A tryptophan on a helix of UDP-4-amino-4,6-dideoxy-N-acetyl-beta-L-altrosamine N-acetyltransferase offers its broad aromatic ring to a 74-residue helical minibinder. All structures and outcomes here are computed, not measured.

Target: MIKGKKVTLRALEKEDLSNCWRWINDPEITEGLYMIFPVSRYEEEKWYENRINDDKNKYFAIEADEKHIGNIGLHNIDWINRKAELGILIGEKDYLNKGYGTDAIKTVLRYAFNKMNLHKIELRVYEFNKRAIRCYEKCGFKKEGVLRDDVYRDGKYHNTVIMSILRSEFHEI

Starting binder: SSASDVLSQEAFERLLKKAEKLDAPGAERLIREYARKVDEAMATSSPFSSFQQWFFKIILAAAARILKREKEES

A model of the two together, with the target as the first chain:
Amino acid sequence: MIKGKKVTLRALEKEDLSNCWRWINDPEITEGLYMIFPVSRYEEEKWYENRINDDKNKYFAIEADEKHIGNIGLHNIDWINRKAELGILIGEKDYLNKGYGTDAIKTVLRYAFNKMNLHKIELRVYEFNKRAIRCYEKCGFKKEGVLRDDVYRDGKYHNTVIMSILRSEFHEI
Amino acid sequence: SSASDVLSQEAFERLLKKAEKLDAPGAERLIREYARKVDEAMATSSPFSSFQQWFFKIILAAAARILKREKEES
Repeated sequence: MIKGKKVTLRALEKEDLSNCWRWINDPEITEGLYMIFPVSRYEEEKWYENRINDDKNKYFAIEADEKHIGNIGLHNIDWINRKAELGILIGEKDYLNKGYGTDAIKTVLRYAFNKMNLHKIELRVYEFNKRAIRCYEKCGFKKEGVLRDDVYRDGKYHNTVIMSILRSEFHEI
Repeated sequence: SSASDVLSQEAFERLLKKAEKLDAPGAERLIREYARKVDEAMATSSPFSSFQQWFFKIILAAAARILKREKEES
């Protein structure tokens, strides 16, 4: 259990899974979702070998007001280069745009840098998702690259922005 | 449509309830068969992005592992 200012990050429990399924089925939630788990694809036989908590992945339920409101995690954890990728989803609409996502991100960054001794956290976000980009900038992330024509959606290609934060840039705000 | 049937909230919750009543190997087999049905539904009709398709399967993998842990601890 990892406490932030507004949220608590905890282990994913069985009772959380119905929320996860509901959120991924909701187009309003999933339109900006691509980057929660930007991992390699798995073949049918190997999909369940992808552990939610192992050496390469750490996933948490986001809790606020004693309610499961979303998920946040680190994936593709590279212990040699001390880096990982961030994915977040706030699924409860009443909790959007009220600082809960920002607090969850800062909370997991503190854990990644102080407890996991990581050096760098990266993420990918659609260029058209200006709100998410601004949220990540408020957490100290900086743009470092653009994947041109990375995704085809709604009849056209869109760019993906790569953002990152280094341990030395993280201020426990 | 058949895609929305297997992906529906009601179908997923029925899966979880059935899996809870089985032993660990039975629960894992049931969830694996369900994951294959999800793949089939997405192959024939898919309004979902490749990451959404992945995420459905990740949730099923999480369900299998959580239930296995609980059954081995009881």

Residue names such as W21, that tryptophan, always belong to the target, while numbered positions belong to the binder. Each trial mutates the reference, meaning the best design so far, and is compared with it.

Problem 1. The binder's fourth helix changes A to S at position 62, I to R at 66 and R to Q at 69. The old residues touch I52, rest against E13, K14 and L17, and form a salt bridge with E13, respectively. Does this help or hurt predicted binding?

Solution. Hurts, badly. The serine meets L17, the arginine keeps only K14, and the salt bridge disappears. Losing both nonpolar packing and a charge pair may explain it.

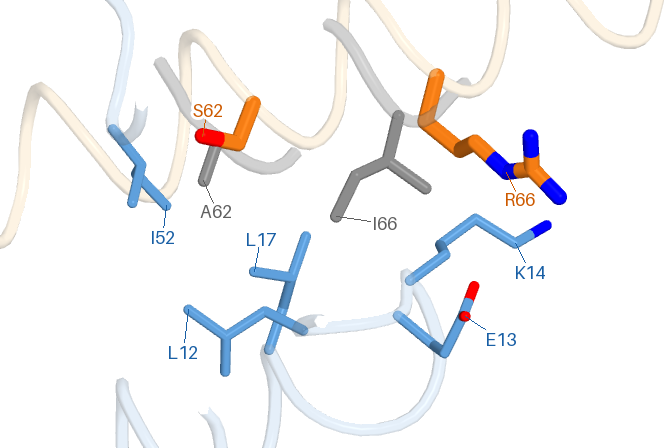
I to R at position 66 and A to S at 62 near E13, K14, L17 and I52, with old side chains gray, new ones orange and target residues blue. Throughout, dashed lines are the polar contacts of just the one model drawn; the text goes by what most predictions agree on, which may be fewer bonds.

Problem 2. The mutations are E to N at position 13, E to M at 28 and W to L at 54. The first glutamate hydrogen-bonds to S18, the second grazes Y48, and the tryptophan has no steady partner. What is the predicted effect on binding?

Solution. Negative. Asparagine keeps the hydrogen bond but packs less on S18, methionine finds no partner, and leucine gains F37, P38, V39 and W47. The contacts do not readily explain the decline.

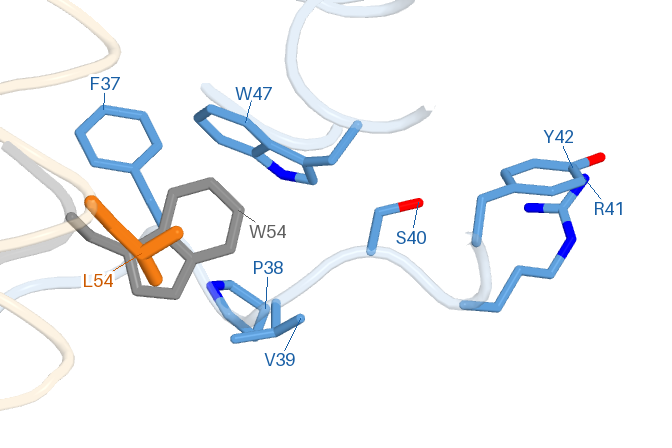
W to L at position 54, with F37, P38, V39 and W47.

Problem 3. This trial changes R to A at position 14, F to Y at 48 and R to E at 65. Position 14 has no steady contact, 48 brushes N25, and 65 skims E49, N50 and R51. Could this cost the binder some modelled grip?

Solution. No, the grip stays about as before. All three remain marginal to the interface, which probably explains the tolerance. The starting design is still the reference.

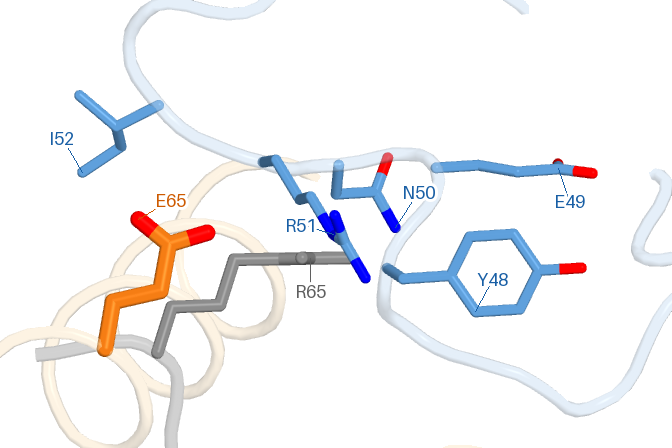
R to E at position 65, with E49, N50, R51 and I52.

Problem 4. Consider F to D at position 12, V to I at 38 and F to A at 55. The old residues lie against L17, S18 and W21, graze W21, and touch I24, respectively. Do the mutations help or hurt in the prediction?

Solution. They hurt severely, leaving no reliable binding pose. Replacing an aromatic ring with a charge beside L17 and W21 is a plausible cause, though not an isolated one.

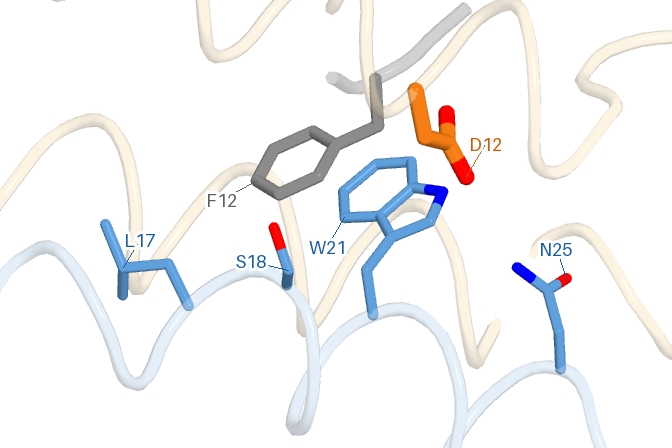
F to D at position 12, overlaid on the earlier pose, with L17, S18 and W21.

Problem 5. The binder takes L to M at position 7, L to E at 16 and F to M at 56. Position 7 bonds through its backbone to W21 and N25, 16 touches L17, and 56 covers W21, I24 and N25. What is the expected effect on binding?

Solution. Negative, strongly so: the binder cannot be placed with confidence. A charge against L17 or the missing ring at 56 could disrupt the nonpolar patch.

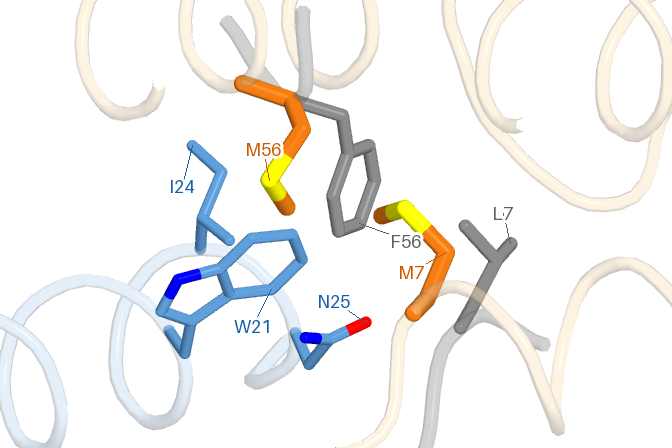
F to M at position 56 and L to M at 7, with W21, I24 and N25.

Problem 6. The fourth helix changes F to W at position 51, which only skims F37, and W to S at 54, which has no steady partner. Could the predicted grip suffer?

Solution. No, it tightens. The new tryptophan reaches I24, T30 and M35, and the serine touches V39. The larger ring probably covers more of this surface, although credit belongs to the pair. Both mutations enter the reference.

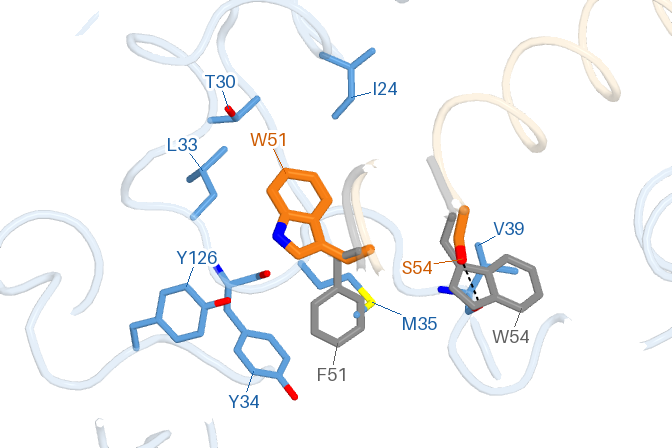
F to W at position 51 and W to S at 54, with I24, T30, M35 and V39.

Problem 7. Take L to M at position 7, whose backbone bonds to W21 and N25, and R to H at 65, which brushes R51 and I52. Does this help or hurt computed binding?

Solution. Neither, so the reference stands. Methionine retains the backbone bonds and adds packing on W21, while histidine only grazes N50. This tolerance suggests that positions 16 and 56 account for trial 5.

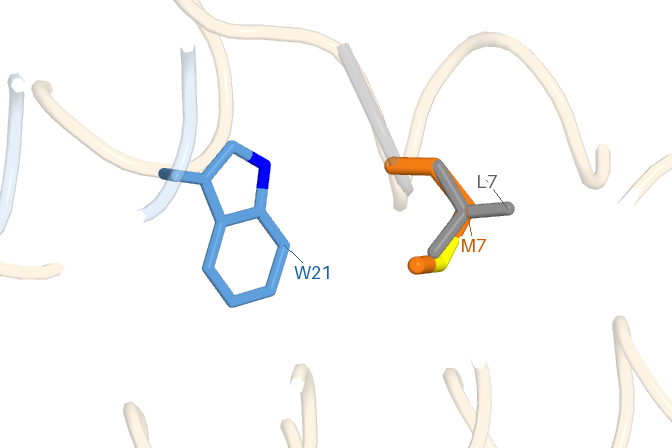
L to M at position 7, with W21.

Problem 8. The third helix changes E to H at position 28 and R to P at 32. The glutamate grazes Y48 and the arginine leans on it. What effect on binding is predicted?

Solution. Sharply negative, with no dependable pose. Proline cannot donate a backbone hydrogen bond, so it may distort the helix as well as remove the Y48 contact.

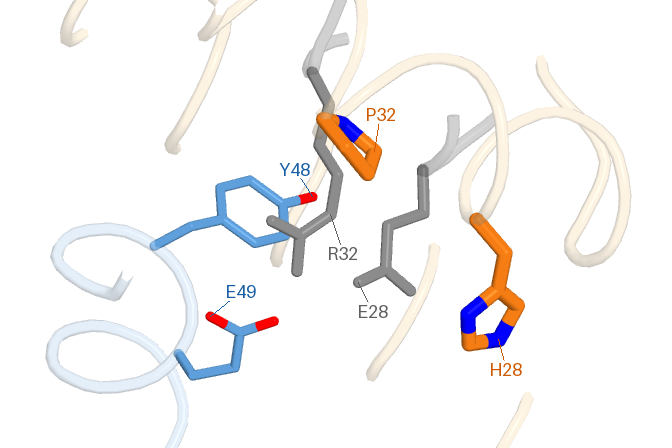
R to P at position 32 and E to H at 28, overlaid on the earlier pose, with Y48 and E49.

Problem 9. The mutations are Q to L at position 9, A to E at 35 and F to L at 55. The glutamine bonds to the backbone of S18 and R22, the alanine has no steady contact, and the phenylalanine touches I24 and F37. Could they weaken the modelled grip?

Solution. No, it is essentially unchanged, as is the reference. Leucine 9 packs against S18 and R22, perhaps offsetting the lost bonds. Leucine 55 keeps its partners and adds M35, so a ring seems dispensable there.

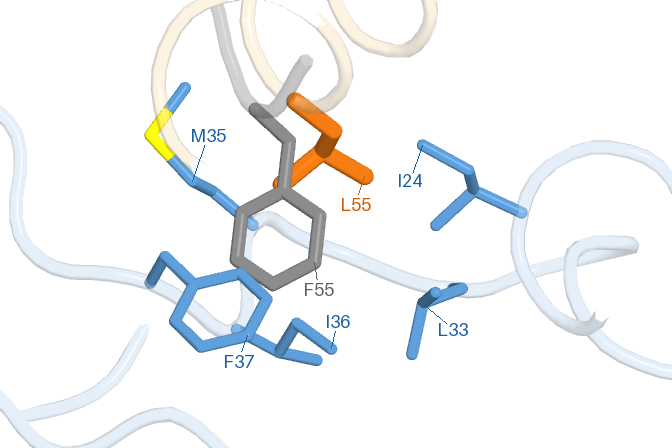
F to L at position 55, with I24, M35 and F37.

Problem 10. This trial changes L to H at position 7, A to G at 35 and L to I at 60. Position 7 makes backbone bonds to W21 and N25, 35 has no steady partner, and 60 rests on W21. Is that predicted to help or hurt?

Solution. It hurts greatly, and no trustworthy pose emerges. Glycine and beta-branched isoleucine suit helices less well than the residues they replace, and the fit around W21 may also suffer.

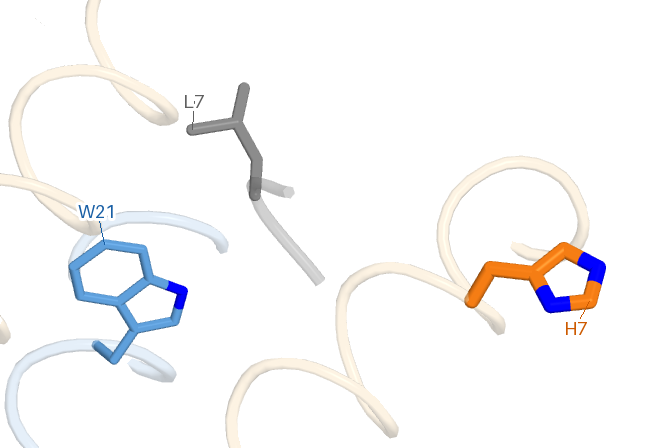
L to H at position 7, overlaid on the earlier pose, with W21.

Problem 11. The fourth helix takes F to T at position 55, I to V at 58 and I to Y at 59. The old residues touch I24 and F37, skim F37, V39 and R51, and contact C20 and W21, respectively. What is the computed effect on binding?

Solution. Negative. Threonine keeps only I24, valine meets F37 and Y59, and tyrosine adds I24 and F37. The bulky ring may crowd the interface, since position 9 loses its bond to R22.

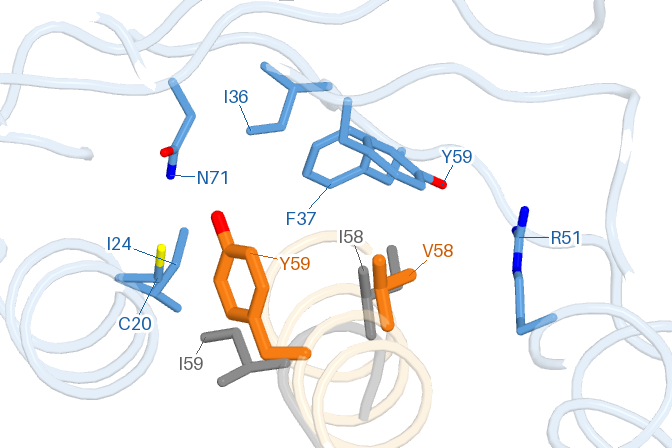
I to Y at position 59 and I to V at 58, with C20, I24, F37 and Y59.

Problem 12. Consider E to G at position 13, K to Y at 57 and A to W at 61. The glutamate bonds to S18, the lysine lies on W47, and the alanine touches W47 and Y48. Could these loosen the predicted grip?

Solution. Yes, considerably. Glycine loses S18, tyrosine turns to Y42, and tryptophan trades Y48 for R51. Two large rings may fit poorly around W47, and glycine may destabilize the second helix.

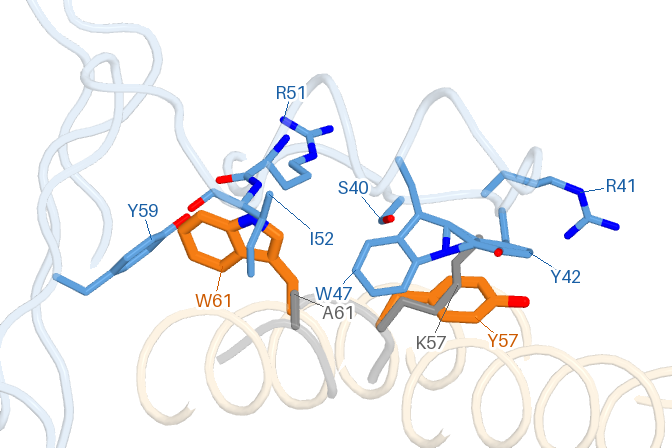
A to W at position 61 and K to Y at 57, with Y42, W47 and R51.

Problem 13. The binder changes V to M at position 38, K to R at 57 and R to E at 65. The valine grazes W21, the lysine rests on W47, and the arginine brushes R51 and I52. Does this help or hurt modelled binding?

Solution. Helps, and all three are carried forward. Methionine and arginine pack on W47, which also gains a hydrogen bond from position 39. Glutamate lies against R51 and bonds to the backbone of I52 and N53. It shows no benefit in trial 3, so it may depend on the other changes.

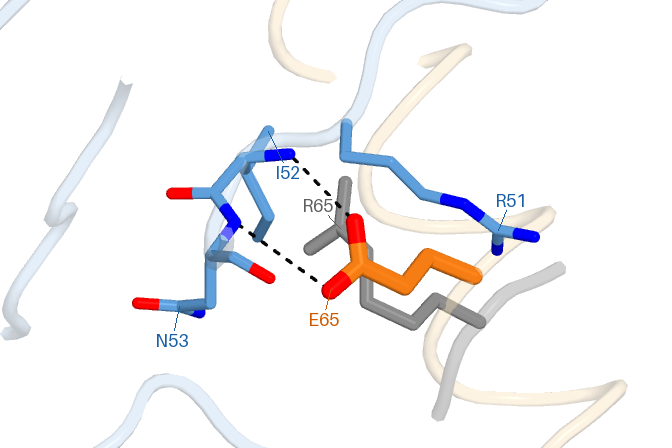
R to E at position 65, with R51, I52 and N53.

Problem 14. The mutations are I to A at position 58, which now touches P38, Y42 and Y59, and I to T at 66, which touches L12, E13 and K14. What is the expected effect on binding?

Solution. Heavily negative, with no credible pose. Both mutations remove nonpolar bulk, probably leaving the fourth helix poorly anchored.

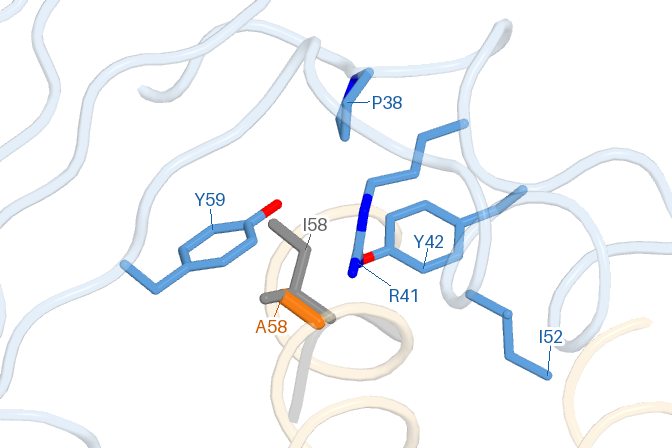
I to A at position 58, with P38, Y42 and Y59.

Problem 15. Take Q to R at position 9 and E to A at 65. The glutamine bonds to the backbone of S18 and R22, and the glutamate to that of I52 and N53. Could the computed grip slip?

Solution. Yes, a long way. Arginine bonds to S18 but brings its positive charge near R22, and alanine has no steady contact. Repulsion, lost bonds or both may be responsible.

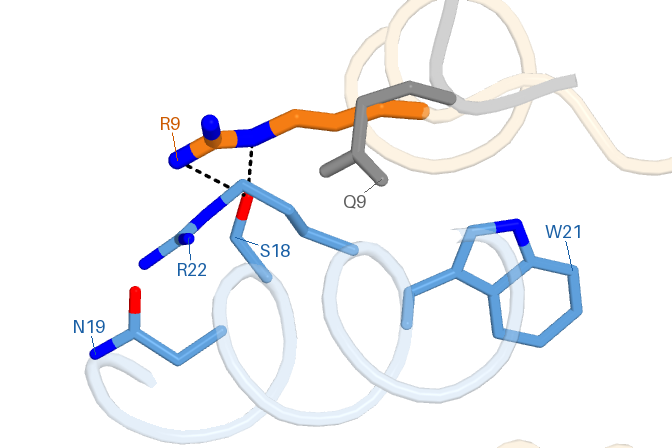
Q to R at position 9, with S18, W21 and R22.

Problem 16. This trial changes A to Y at position 35, Q to E at 52 and R to E at 57. Positions 35 and 57 now both touch W47, while 52 bonds to T30 and the backbone of I24. Do they help or hurt predicted binding?

Solution. They hurt badly, leaving no convincing pose. Tyrosine may crowd W47, glutamate 57 lacks a positive charge to set against that ring, and glutamate 52 loses glutamine's hydrogen-bond donor.

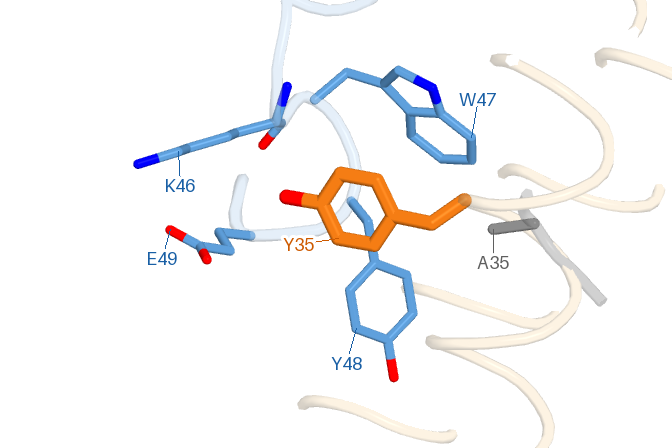
A to Y at position 35, overlaid on the earlier pose, with W47 and Y48.

Problem 17. The binder takes D to E at position 39, F to Q at 55 and I to L at 58. The old residues bond to W47, touch I24, M35 and L89, and contact P38, Y42 and Y59, respectively. What is the predicted effect on binding?

Solution. Positive, and the mutations are kept. Glutamate preserves the W47 bond, and leucine retains Y59. Glutamine packs on I24 and I36 and bonds to the I36 backbone, which may be the gain, though no variant tests it alone.

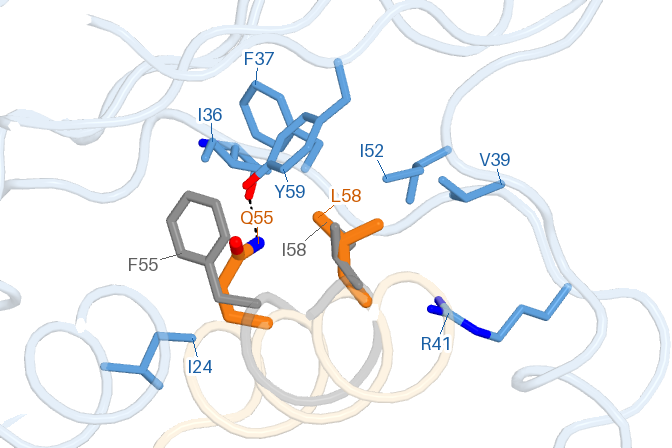
F to Q at position 55 and I to L at 58, with I24, I36 and Y59.

The best design overall combines the mutations of trials 6, 13 and 17. It has a confidently modelled interface and is predicted to bind far better than the start.

Final binder: SSASDVLSQEAFERLLKKAEKLDAPGAERLIREYARKMEEAMATSSPFSSWQQSQFRLILAAAAEILKREKEES

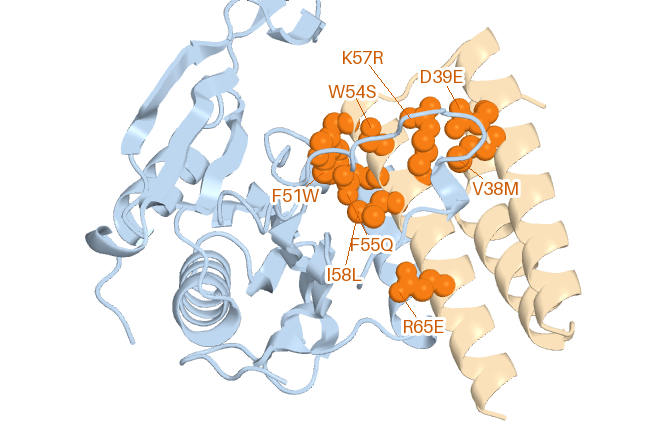
The final complex, with the target pale blue, the binder pale orange and side chains that differ from the start as orange spheres.

Because mutations come in groups, the preferences of single positions are inferences. The predictions favor nonpolar cover over L17, W21 and I24, supplied by F at positions 12 and 56, L at 16 and 60, and I at 59. Around W47 they favor small residues at 35 and 61, M at 38, an acid at 39 and a long, positive side chain at 57.

Along the fourth helix, they favor W at position 51 with S at 54, and nonpolar bulk at 58 and 66. Side chains that bond to the target's backbone also fare well: Q at 52 and 55, and E at 65.

The predictions disfavor acids against the nonpolar patch, a positive charge beside R22, large rings at positions 35, 59 and 61, and proline or glycine within the binder's helices.